# Fitting a nanobody to small nuclear ribonucleoprotein E

A phenylalanine juts from a helix of small nuclear ribonucleoprotein E from Bdelloidea, offering a broad, oily ring to a binder. Nearby lie hydrophobic strands and an acidic turn.

Target sequence: MATRGPQTKVQKVMVQPINLIFRYLQNRSRIQVWLYEQSSTRIEGYIIGFDEYMNLVLDDAEEILIKKNQRKKIGRILLKGDNISLIQQVQTTGAQTK

Starting nanobody: QVQLVESGGRLVQTGGSLRLSCAASGDTSSIKFMGWFRQAPGKEREFVAAISWSSGSTYYADSVAGRFTISRDNAKNTVALQMNSLKPEDTAIYYCAAIVMSPTGGEGLYWGQGTQVTVSS

A model of the two together, with the target as the first chain:
């Protein structure tokens, strides 16, 4: 009699999303957030708080109108995680660092 | 405002175990995560482990996964880090950290003062 053992699980070292967000918070990295079903607008800012549902408190936030290449300062906001489709780091640390 | 106080750091032998504790006080109702970072001499502070305050989900750096266990005691507003199979590379100052969400202001990331862990050969 032969019993098949369970299939070998894929063993991956996964970078968990939470670890990346921790790094953005610790390093005071400015991030850009793409919004669900709103491709003409993005939000940019510094993460100063978050929870496991990806709700973010952003400081010095700006609303970015992509087609007009315009920015509107909106201060400190709470961005609900269910509106987020993508988070990416804005390149360069020169503005935060002397 | 959240205040964090670590305890439990000491000298241990390679292969030994150690448990760190961190107590949170102040406005703890806004805490979303608590966790641990560490800083070895001459190195940058690095993530070690975190736990979600509401769900209890845990997150670990690759270098400690399987050896360290983070846990919480919501009744005492404490988080603990059980460190097993300690290596000299684990020698560092261990800092408790809290992530809060308060839209009215203040810091989103709070640090304790640190507790020294030394693992001897």
């Amino acid at each position: 009699m032969a019993t098949r053992g369970p299939q070998t699980k894929v063993q991956k070292v996964m970078v968990q999303p939470i670890n990346l967000i921790f790094r953005y918070l610790q390093n005071r990295s400015r991030i850009q957030v793409w919004l669900y079903e709103q491709s003409s607008t993005r939000i940019e800012g510094y993460i100063i708080g978050f929870d496991e549902y990806m709700n973010l408190v952003l400081d010095d936030a700006e609303e970015i109108l992509i087609k007009k290449n315009q920015r509107k300062k909106i201060g400190r906001i709470l961005l609900k995680g269910d509106n987020i489709s993508l988070i990416q780091q804005v390149q360069t640390t020169g503005a935060q660092t002397k | 405002q959240v205040q964090l106080v670590e305890s439990g750091g000491r000298l241990v032998q390679t292969g030994g175990s150690l448990r760190l504790s961190c107590a949170a006080s102040g406005d703890t109702s806004s805490i979303k995560f608590m966790g641990w970072f560490r800083q070895a001499p001459g190195k940058e502070r690095e993530f070690v482990a975190a736990i979600s305050w509401s769900s209890g989900s845990t997150y670990y750096a690759d270098s400690v996964a399987g050896r360290f266990t983070i846990s919480r005691d919501n009744a005492k507003n404490t988080v603990a880090l059980q460190m097993n199979s300690l290596k000299p590379e684990d020698t560092a100052i261990y800092y408790c950290a809290a992530i809060v969400m308060s839209p009215t202001g203040g810091e989103g990331l709070y640090w304790g003062q640190g507790t020294q862990v030394t693992v001897s050969s």

All structures and binding effects here come from computation, with nothing measured. Numbering runs sequentially along each chain, without an antibody scheme.

The target's ring, Phe22, starts out surrounded by the binder's Phe33, Phe37, Phe47, Ala50 and Ile99. Each design alters the incumbent, the best so far, and its swaps carry forward only if it takes that place. Swapped residues always belong to the binder, and those they touch to the target.

## The acidic turn and the helix face

Q: Ser55 in CDR2 hydrogen-bonds to Glu52, while Glu107 in CDR3 has no lasting partner. What comes of swapping serine 55 to tyrosine and glutamate 107 to aspartate?

A: Predicted affinity is about unchanged. Tyr55 lies against Glu52 and hydrogen-bonds to Tyr53, and Asp107 meets Ile48 and Val57. These gains may merely offset the lost bond.

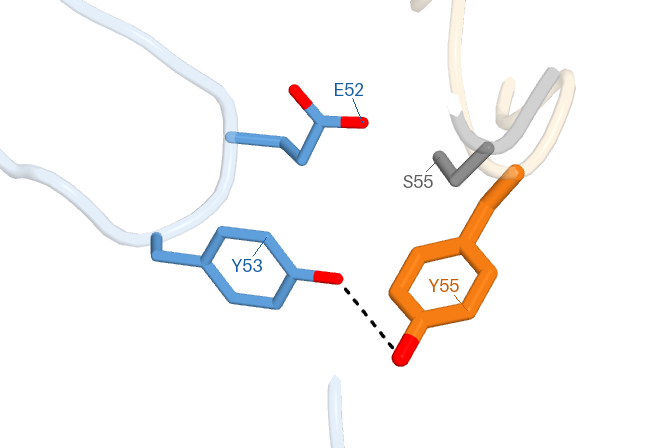
Serine 55 to tyrosine near Glu52 and Tyr53, with the old side chain gray, the new orange and the target blue. Each close-up shows one of several predicted models, with close polar atoms joined by dashes; the description keeps to bonds found in a majority of the models.

Q: Ile99 touches Phe22, Leu25 and Phe50, Leu109 touches Leu25 and Gln26, and Ser30 lacks a regular contact. How about serine 30 to arginine, isoleucine 99 to glycine and leucine 109 to tyrosine?

A: The design underperforms badly in silico and cannot be placed reliably. Glycine may leave a hydrophobic cavity, though any of the swaps could contribute.

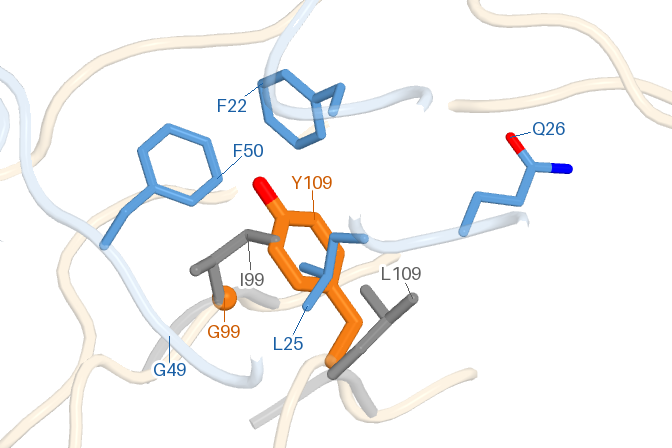
Leucine 109 to tyrosine and isoleucine 99 to glycine, overlaid on the earlier pose near Phe22, Leu25 and Phe50.

Q: Ile99 sits on that hydrophobic patch, and Val100 grazes Ile48, Gly49 and Phe50. What about isoleucine 99 to valine with valine 100 to isoleucine?

A: The design roughly ties in silico. Both positions keep their contacts, which probably explains the tie, although the binder's Gly105 gains a backbone hydrogen bond to Arg76.

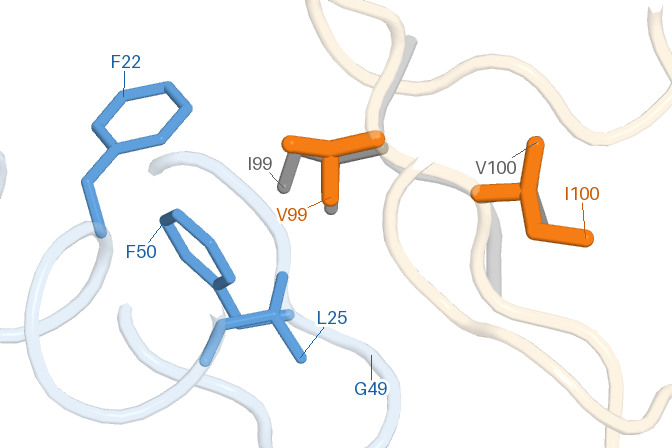
Isoleucine 99 to valine and valine 100 to isoleucine near Phe22, Leu25 and Phe50.

Q: Gly105 only brushes Arg76 in the incumbent. What if glycine 105 to alanine accompanies isoleucine 99 to valine on the hydrophobic patch?

A: Predicted affinity is higher, making this the incumbent. Val99 keeps the same partners, and Ala105 forms a backbone hydrogen bond to Arg76. Alanine may steady the loop, since that bond also appeared in the preceding tie.

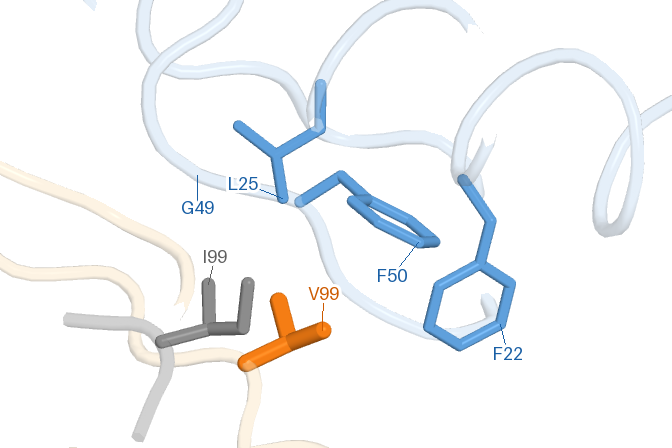
Isoleucine 99 to valine beside Phe22, Leu25 and Phe50.

Q: Val99 covers the patch, Thr104 has no stable contact, and Gly108 bonds backbone to backbone with Ile48. How do valine 99 to tryptophan, threonine 104 to glutamate and glycine 108 to tyrosine fare?

A: Together they underperform in silico. Trp99 finds no new partners, Glu104 stays unengaged, and Tyr108 rests on Ile48. The backbone bonds to Ile48 and Arg76 disappear, suggesting that bulk displaces CDR3.

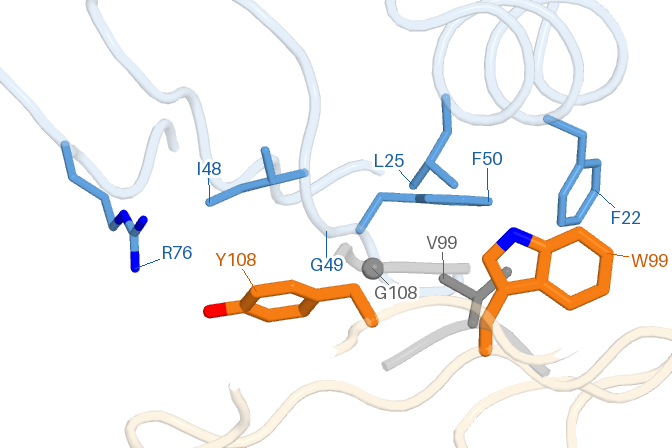
Valine 99 to tryptophan and glycine 108 to tyrosine near Phe22, Ile48 and Phe50.

Q: Ser55 bonds to Glu52, Gly56 holds nothing steadily, and Leu109 meets Leu25 and Gln26. What follows from serine 55 to proline, glycine 56 to tyrosine and leucine 109 to phenylalanine?

A: Predicted affinity is far lower, with no trustworthy arrangement to inspect. The CDR2 turn may be strained, or phenylalanine may fit the helix poorly.

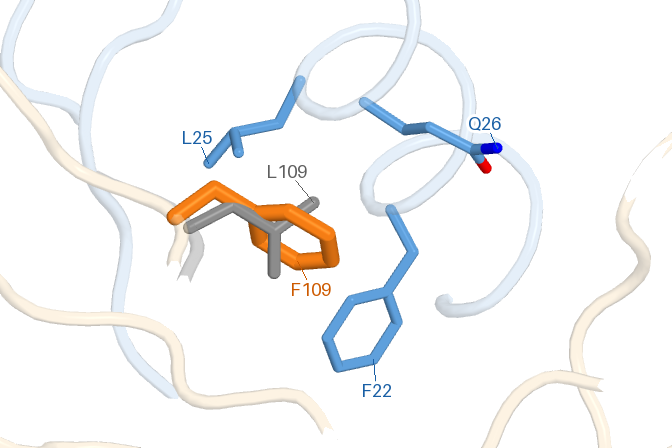
Leucine 109 to phenylalanine near Phe22, Leu25 and Gln26.

Q: Tyr59 currently touches Met14, Pro103 skims Arg76, and Leu109 remains on the helix. What happens with tyrosine 59 to leucine, proline 103 to glycine and leucine 109 to isoleucine?

A: In silico, this underperforms by a wide margin, and its placement is uncertain. A lost ring, a looser loop and altered branching are all plausible causes.

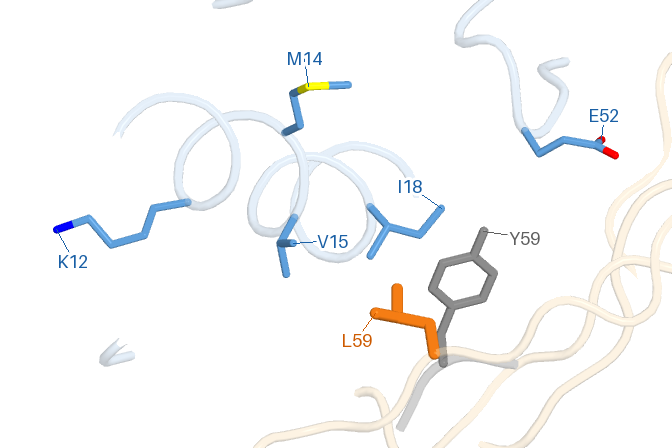
Tyrosine 59 to leucine near Lys12, Met14 and Ile18.

Q: Phe33 in CDR1 spans Ile18, Phe22, Phe50, Asp51 and Glu52, while Ser54 grazes Glu52 and Thr104 is unengaged. What about phenylalanine 33 to alanine, serine 54 to arginine and threonine 104 to alanine?

A: Predicted affinity is much lower, and no dependable pose emerges. Removing a ring that bridges helix and strand is the likeliest cause, though it is not isolated.

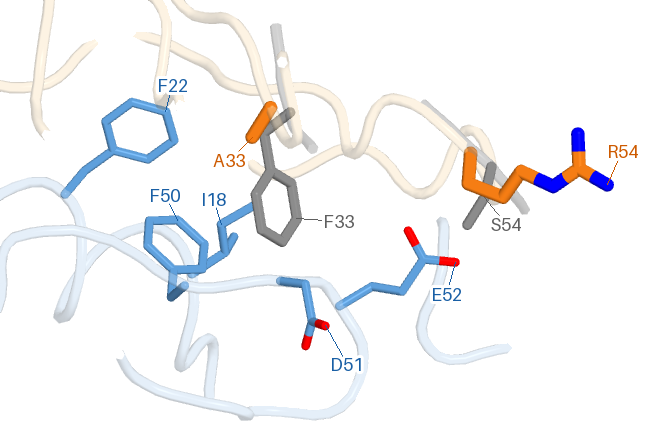
Phenylalanine 33 to alanine and serine 54 to arginine near Phe22, Phe50 and Glu52.

## The strands and their surroundings

Q: Lys32 touches Asp51, Pro103 skims Arg76, and Met101 covers Gly49, Phe50, Asp51, Asn55 and Val57. How do lysine 32 to arginine, methionine 101 to leucine and proline 103 to leucine fare?

A: This design outperforms in silico and becomes the incumbent. Arg32 forms a salt bridge with Asp51, and Leu101 adds Leu56 and Leu78. Leu103 lies across Val57, Arg76, Ile77 and Leu78, with a backbone hydrogen bond to Arg76. Charge pairing and hydrophobic burial may both help.

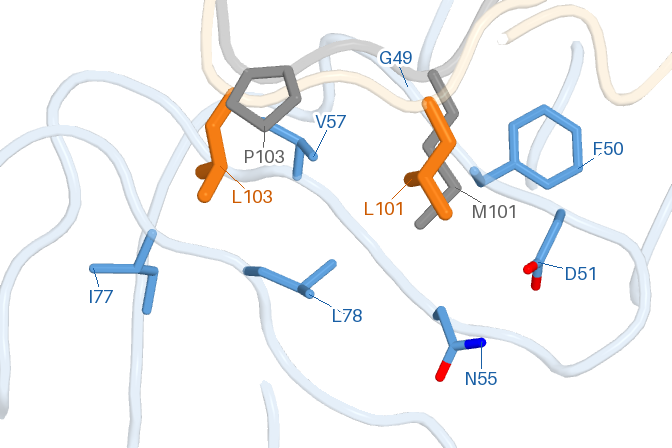
Methionine 101 to leucine and proline 103 to leucine near Phe50, Val57 and Leu78.

Q: Phe33 bridges helix and strand, Ser52 bonds to Glu52, and Tyr59 rests on Ile18. What comes of phenylalanine 33 to tryptophan, serine 52 to asparagine and tyrosine 59 to glutamine?

A: Predicted affinity is lower. Trp33 keeps the same partners, Asn52 touches Glu52 without bonding, and Gln59 meets Pro17 and bonds to Ile18's backbone. The original rings may simply fit better.

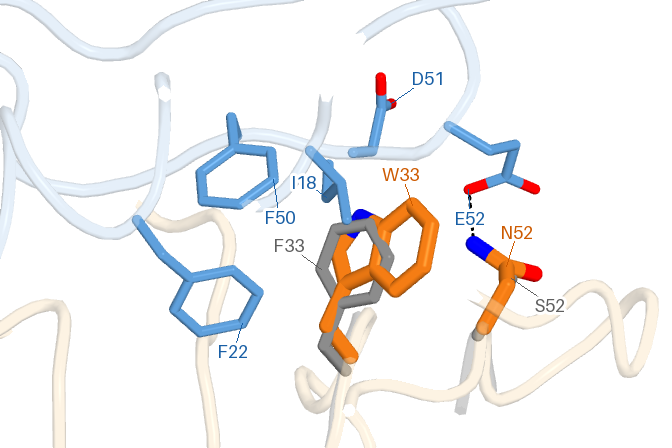
Phenylalanine 33 to tryptophan and serine 52 to asparagine near Ile18, Phe22 and Glu52.

Q: Ser54 now bonds to Glu52, Gly108 pairs with Ile48's backbone, and Leu109 meets Leu25 and Gln26. What about serine 54 to asparagine, glycine 108 to tyrosine and leucine 109 to phenylalanine?

A: The combination underperforms heavily in silico. Both hydrogen bonds vanish, although Tyr108 covers Ile48, Gly49 and Val57. Phe109 loses Gln26 and the binder's Val99 loses Leu25, as though the rings pry CDR3 out of position.

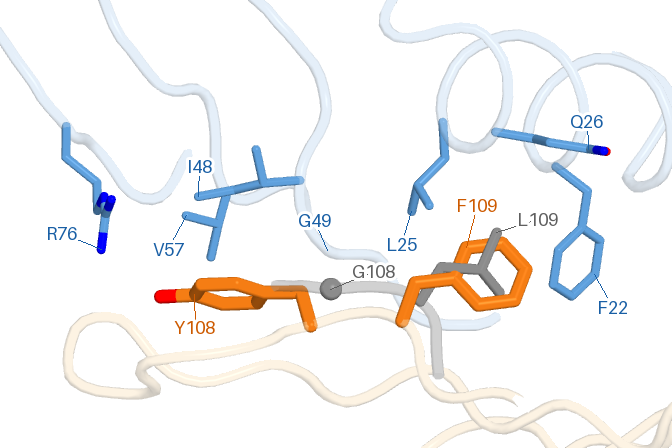
Glycine 108 to tyrosine and leucine 109 to phenylalanine near Leu25, Gln26 and Ile48.

Q: Ser52 bonds to Glu52, while Leu101 and Leu103 share Val57 and Leu78. What follows from serine 52 to asparagine, leucine 101 to asparagine and leucine 103 to phenylalanine?

A: Predicted affinity is far lower. Asn101 disengages, Asn52 and Phe103 keep contact but lose their hydrogen bonds, and the binder's Ala105 loses its bond to Arg76. A short polar residue at 101 probably suits the oily strands poorly.

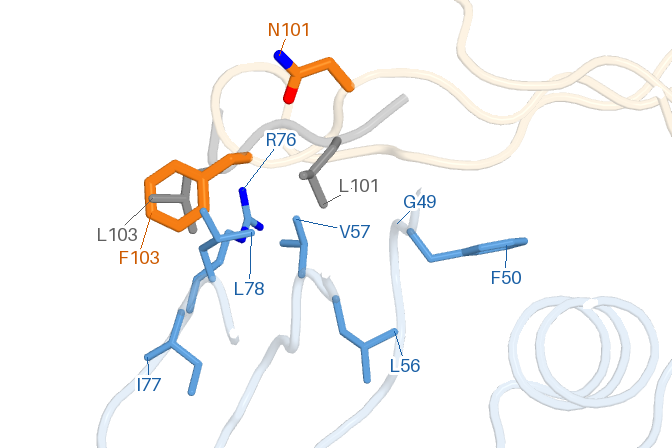
Leucine 101 to asparagine and leucine 103 to phenylalanine near Val57, Arg76 and Leu78.

Q: Val100 grazes the strand at Phe50, and Leu101 reaches from Asp51 to Leu78. How about valine 100 to leucine with leucine 101 to arginine?

A: The pair underperforms in silico. Leu100 gains a backbone bond with Phe50, and Arg101 a salt bridge with Asp51. Arginine abandons Leu56, Val57 and Leu78, however, and the lost burial likely outweighs both gains.

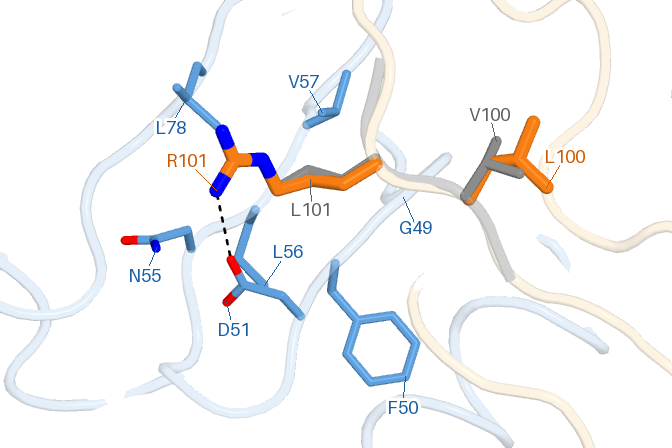
Valine 100 to leucine and leucine 101 to arginine near Phe50, Asp51 and Val57.

## Around the rim

Q: Ile31 has no regular partner, Ser52 bonds to Glu52, and Ala105 has a backbone bond to Arg76. What happens with isoleucine 31 to leucine, serine 52 to alanine and alanine 105 to serine?

A: Predicted affinity is higher, and this becomes the incumbent. Leu31 stays unengaged, Ala52 touches Glu52 without bonding, and Ser105 keeps the backbone bond. These contacts do not explain the gain.

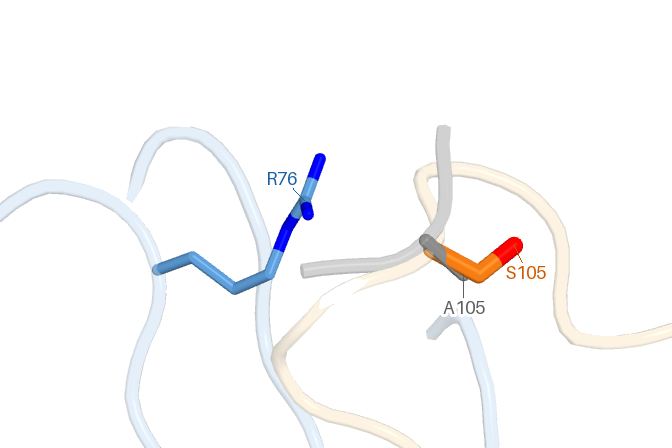
Alanine 105 to serine beside Arg76.

Q: Thr58 brushes Gly5 and Thr8, Tyr59 rests on Lys12 and Ile18, and Ser102 grazes Val57. What about threonine 58 to glutamine, tyrosine 59 to serine and serine 102 to valine?

A: This design underperforms in silico. Gln58 has no lasting contact, Ser59 scarcely reaches Ile18, and Val102 still only grazes Val57. Losing the ring against the helices probably matters most.

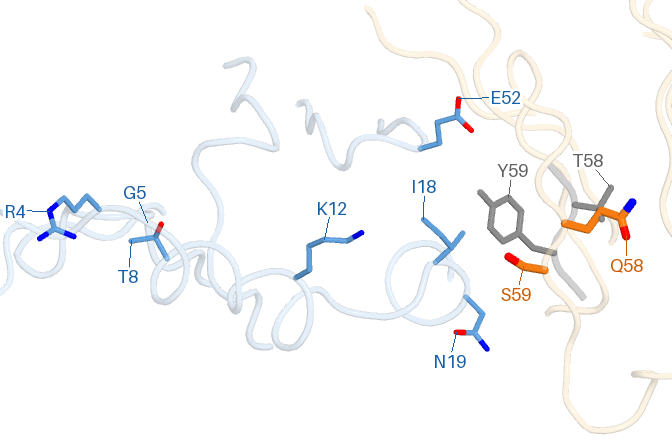
Threonine 58 to glutamine and tyrosine 59 to serine near Thr8, Lys12 and Ile18.

Q: Val100, Ser102 and Thr104 lightly touch the Phe50 strand, Val57 and Arg76, respectively. How do valine 100 to isoleucine, serine 102 to aspartate and threonine 104 to serine fare?

A: Predicted affinity holds about level, so the incumbent stays. The contacts remain glancing, which suggests tolerant positions, although the binder's Ser105 loses its bond to Arg76.

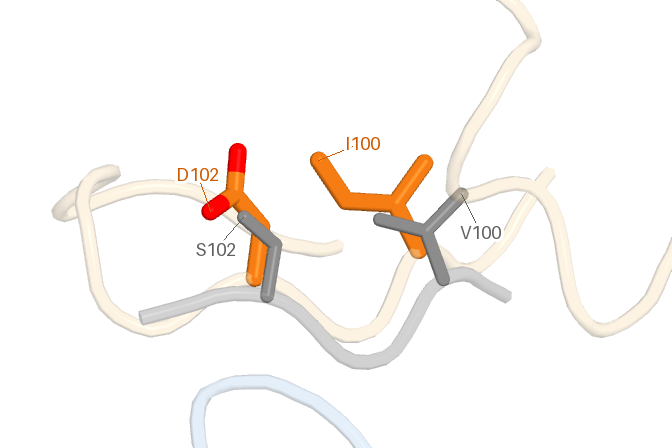
Valine 100 to isoleucine and serine 102 to aspartate, with no target residue close enough to draw.

## The whole interface

The best design carries Leu31, Arg32, Ala52, Val99, Leu101, Leu103 and Ser105. Its predicted affinity is far higher than the starting nanobody's, with moderate confidence in the modelled interface.

Final nanobody: QVQLVESGGRLVQTGGSLRLSCAASGDTSSLRFMGWFRQAPGKEREFVAAIAWSSGSTYYADSVAGRFTISRDNAKNTVALQMNSLKPEDTAIYYCAAVVLSLTSGEGLYWGQGTQVTVSS

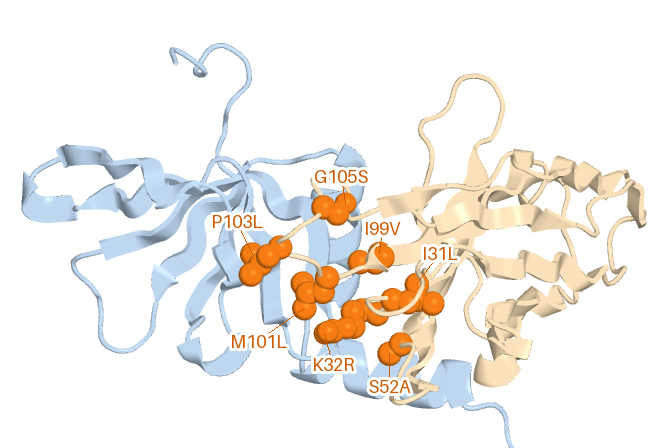
The final complex, with the target pale blue, the binder pale orange and changed side chains as orange spheres.

The predictions favor a hydrophobic center with polar edges. On the binder, that means Phe33, Phe37, Phe47 and a modest aliphatic residue at 99 around the target's Phe22, with Tyr59 and Leu109 along the helix. Leucines at 101 and 103 cover the target's Val57 and Leu78. At the edges, the binder's Arg32 pairs with Asp51, Ser55 bonds to Glu52, and CDR3 makes backbone hydrogen bonds to Ile48 and Arg76.

Because swaps come in groups, individual preferences remain inferences. Still, the predictions disfavor polar or charged residues at binder position 101, glycine or tryptophan at 99, tyrosine at 108, and replacing Phe33, Tyr59 or Leu109.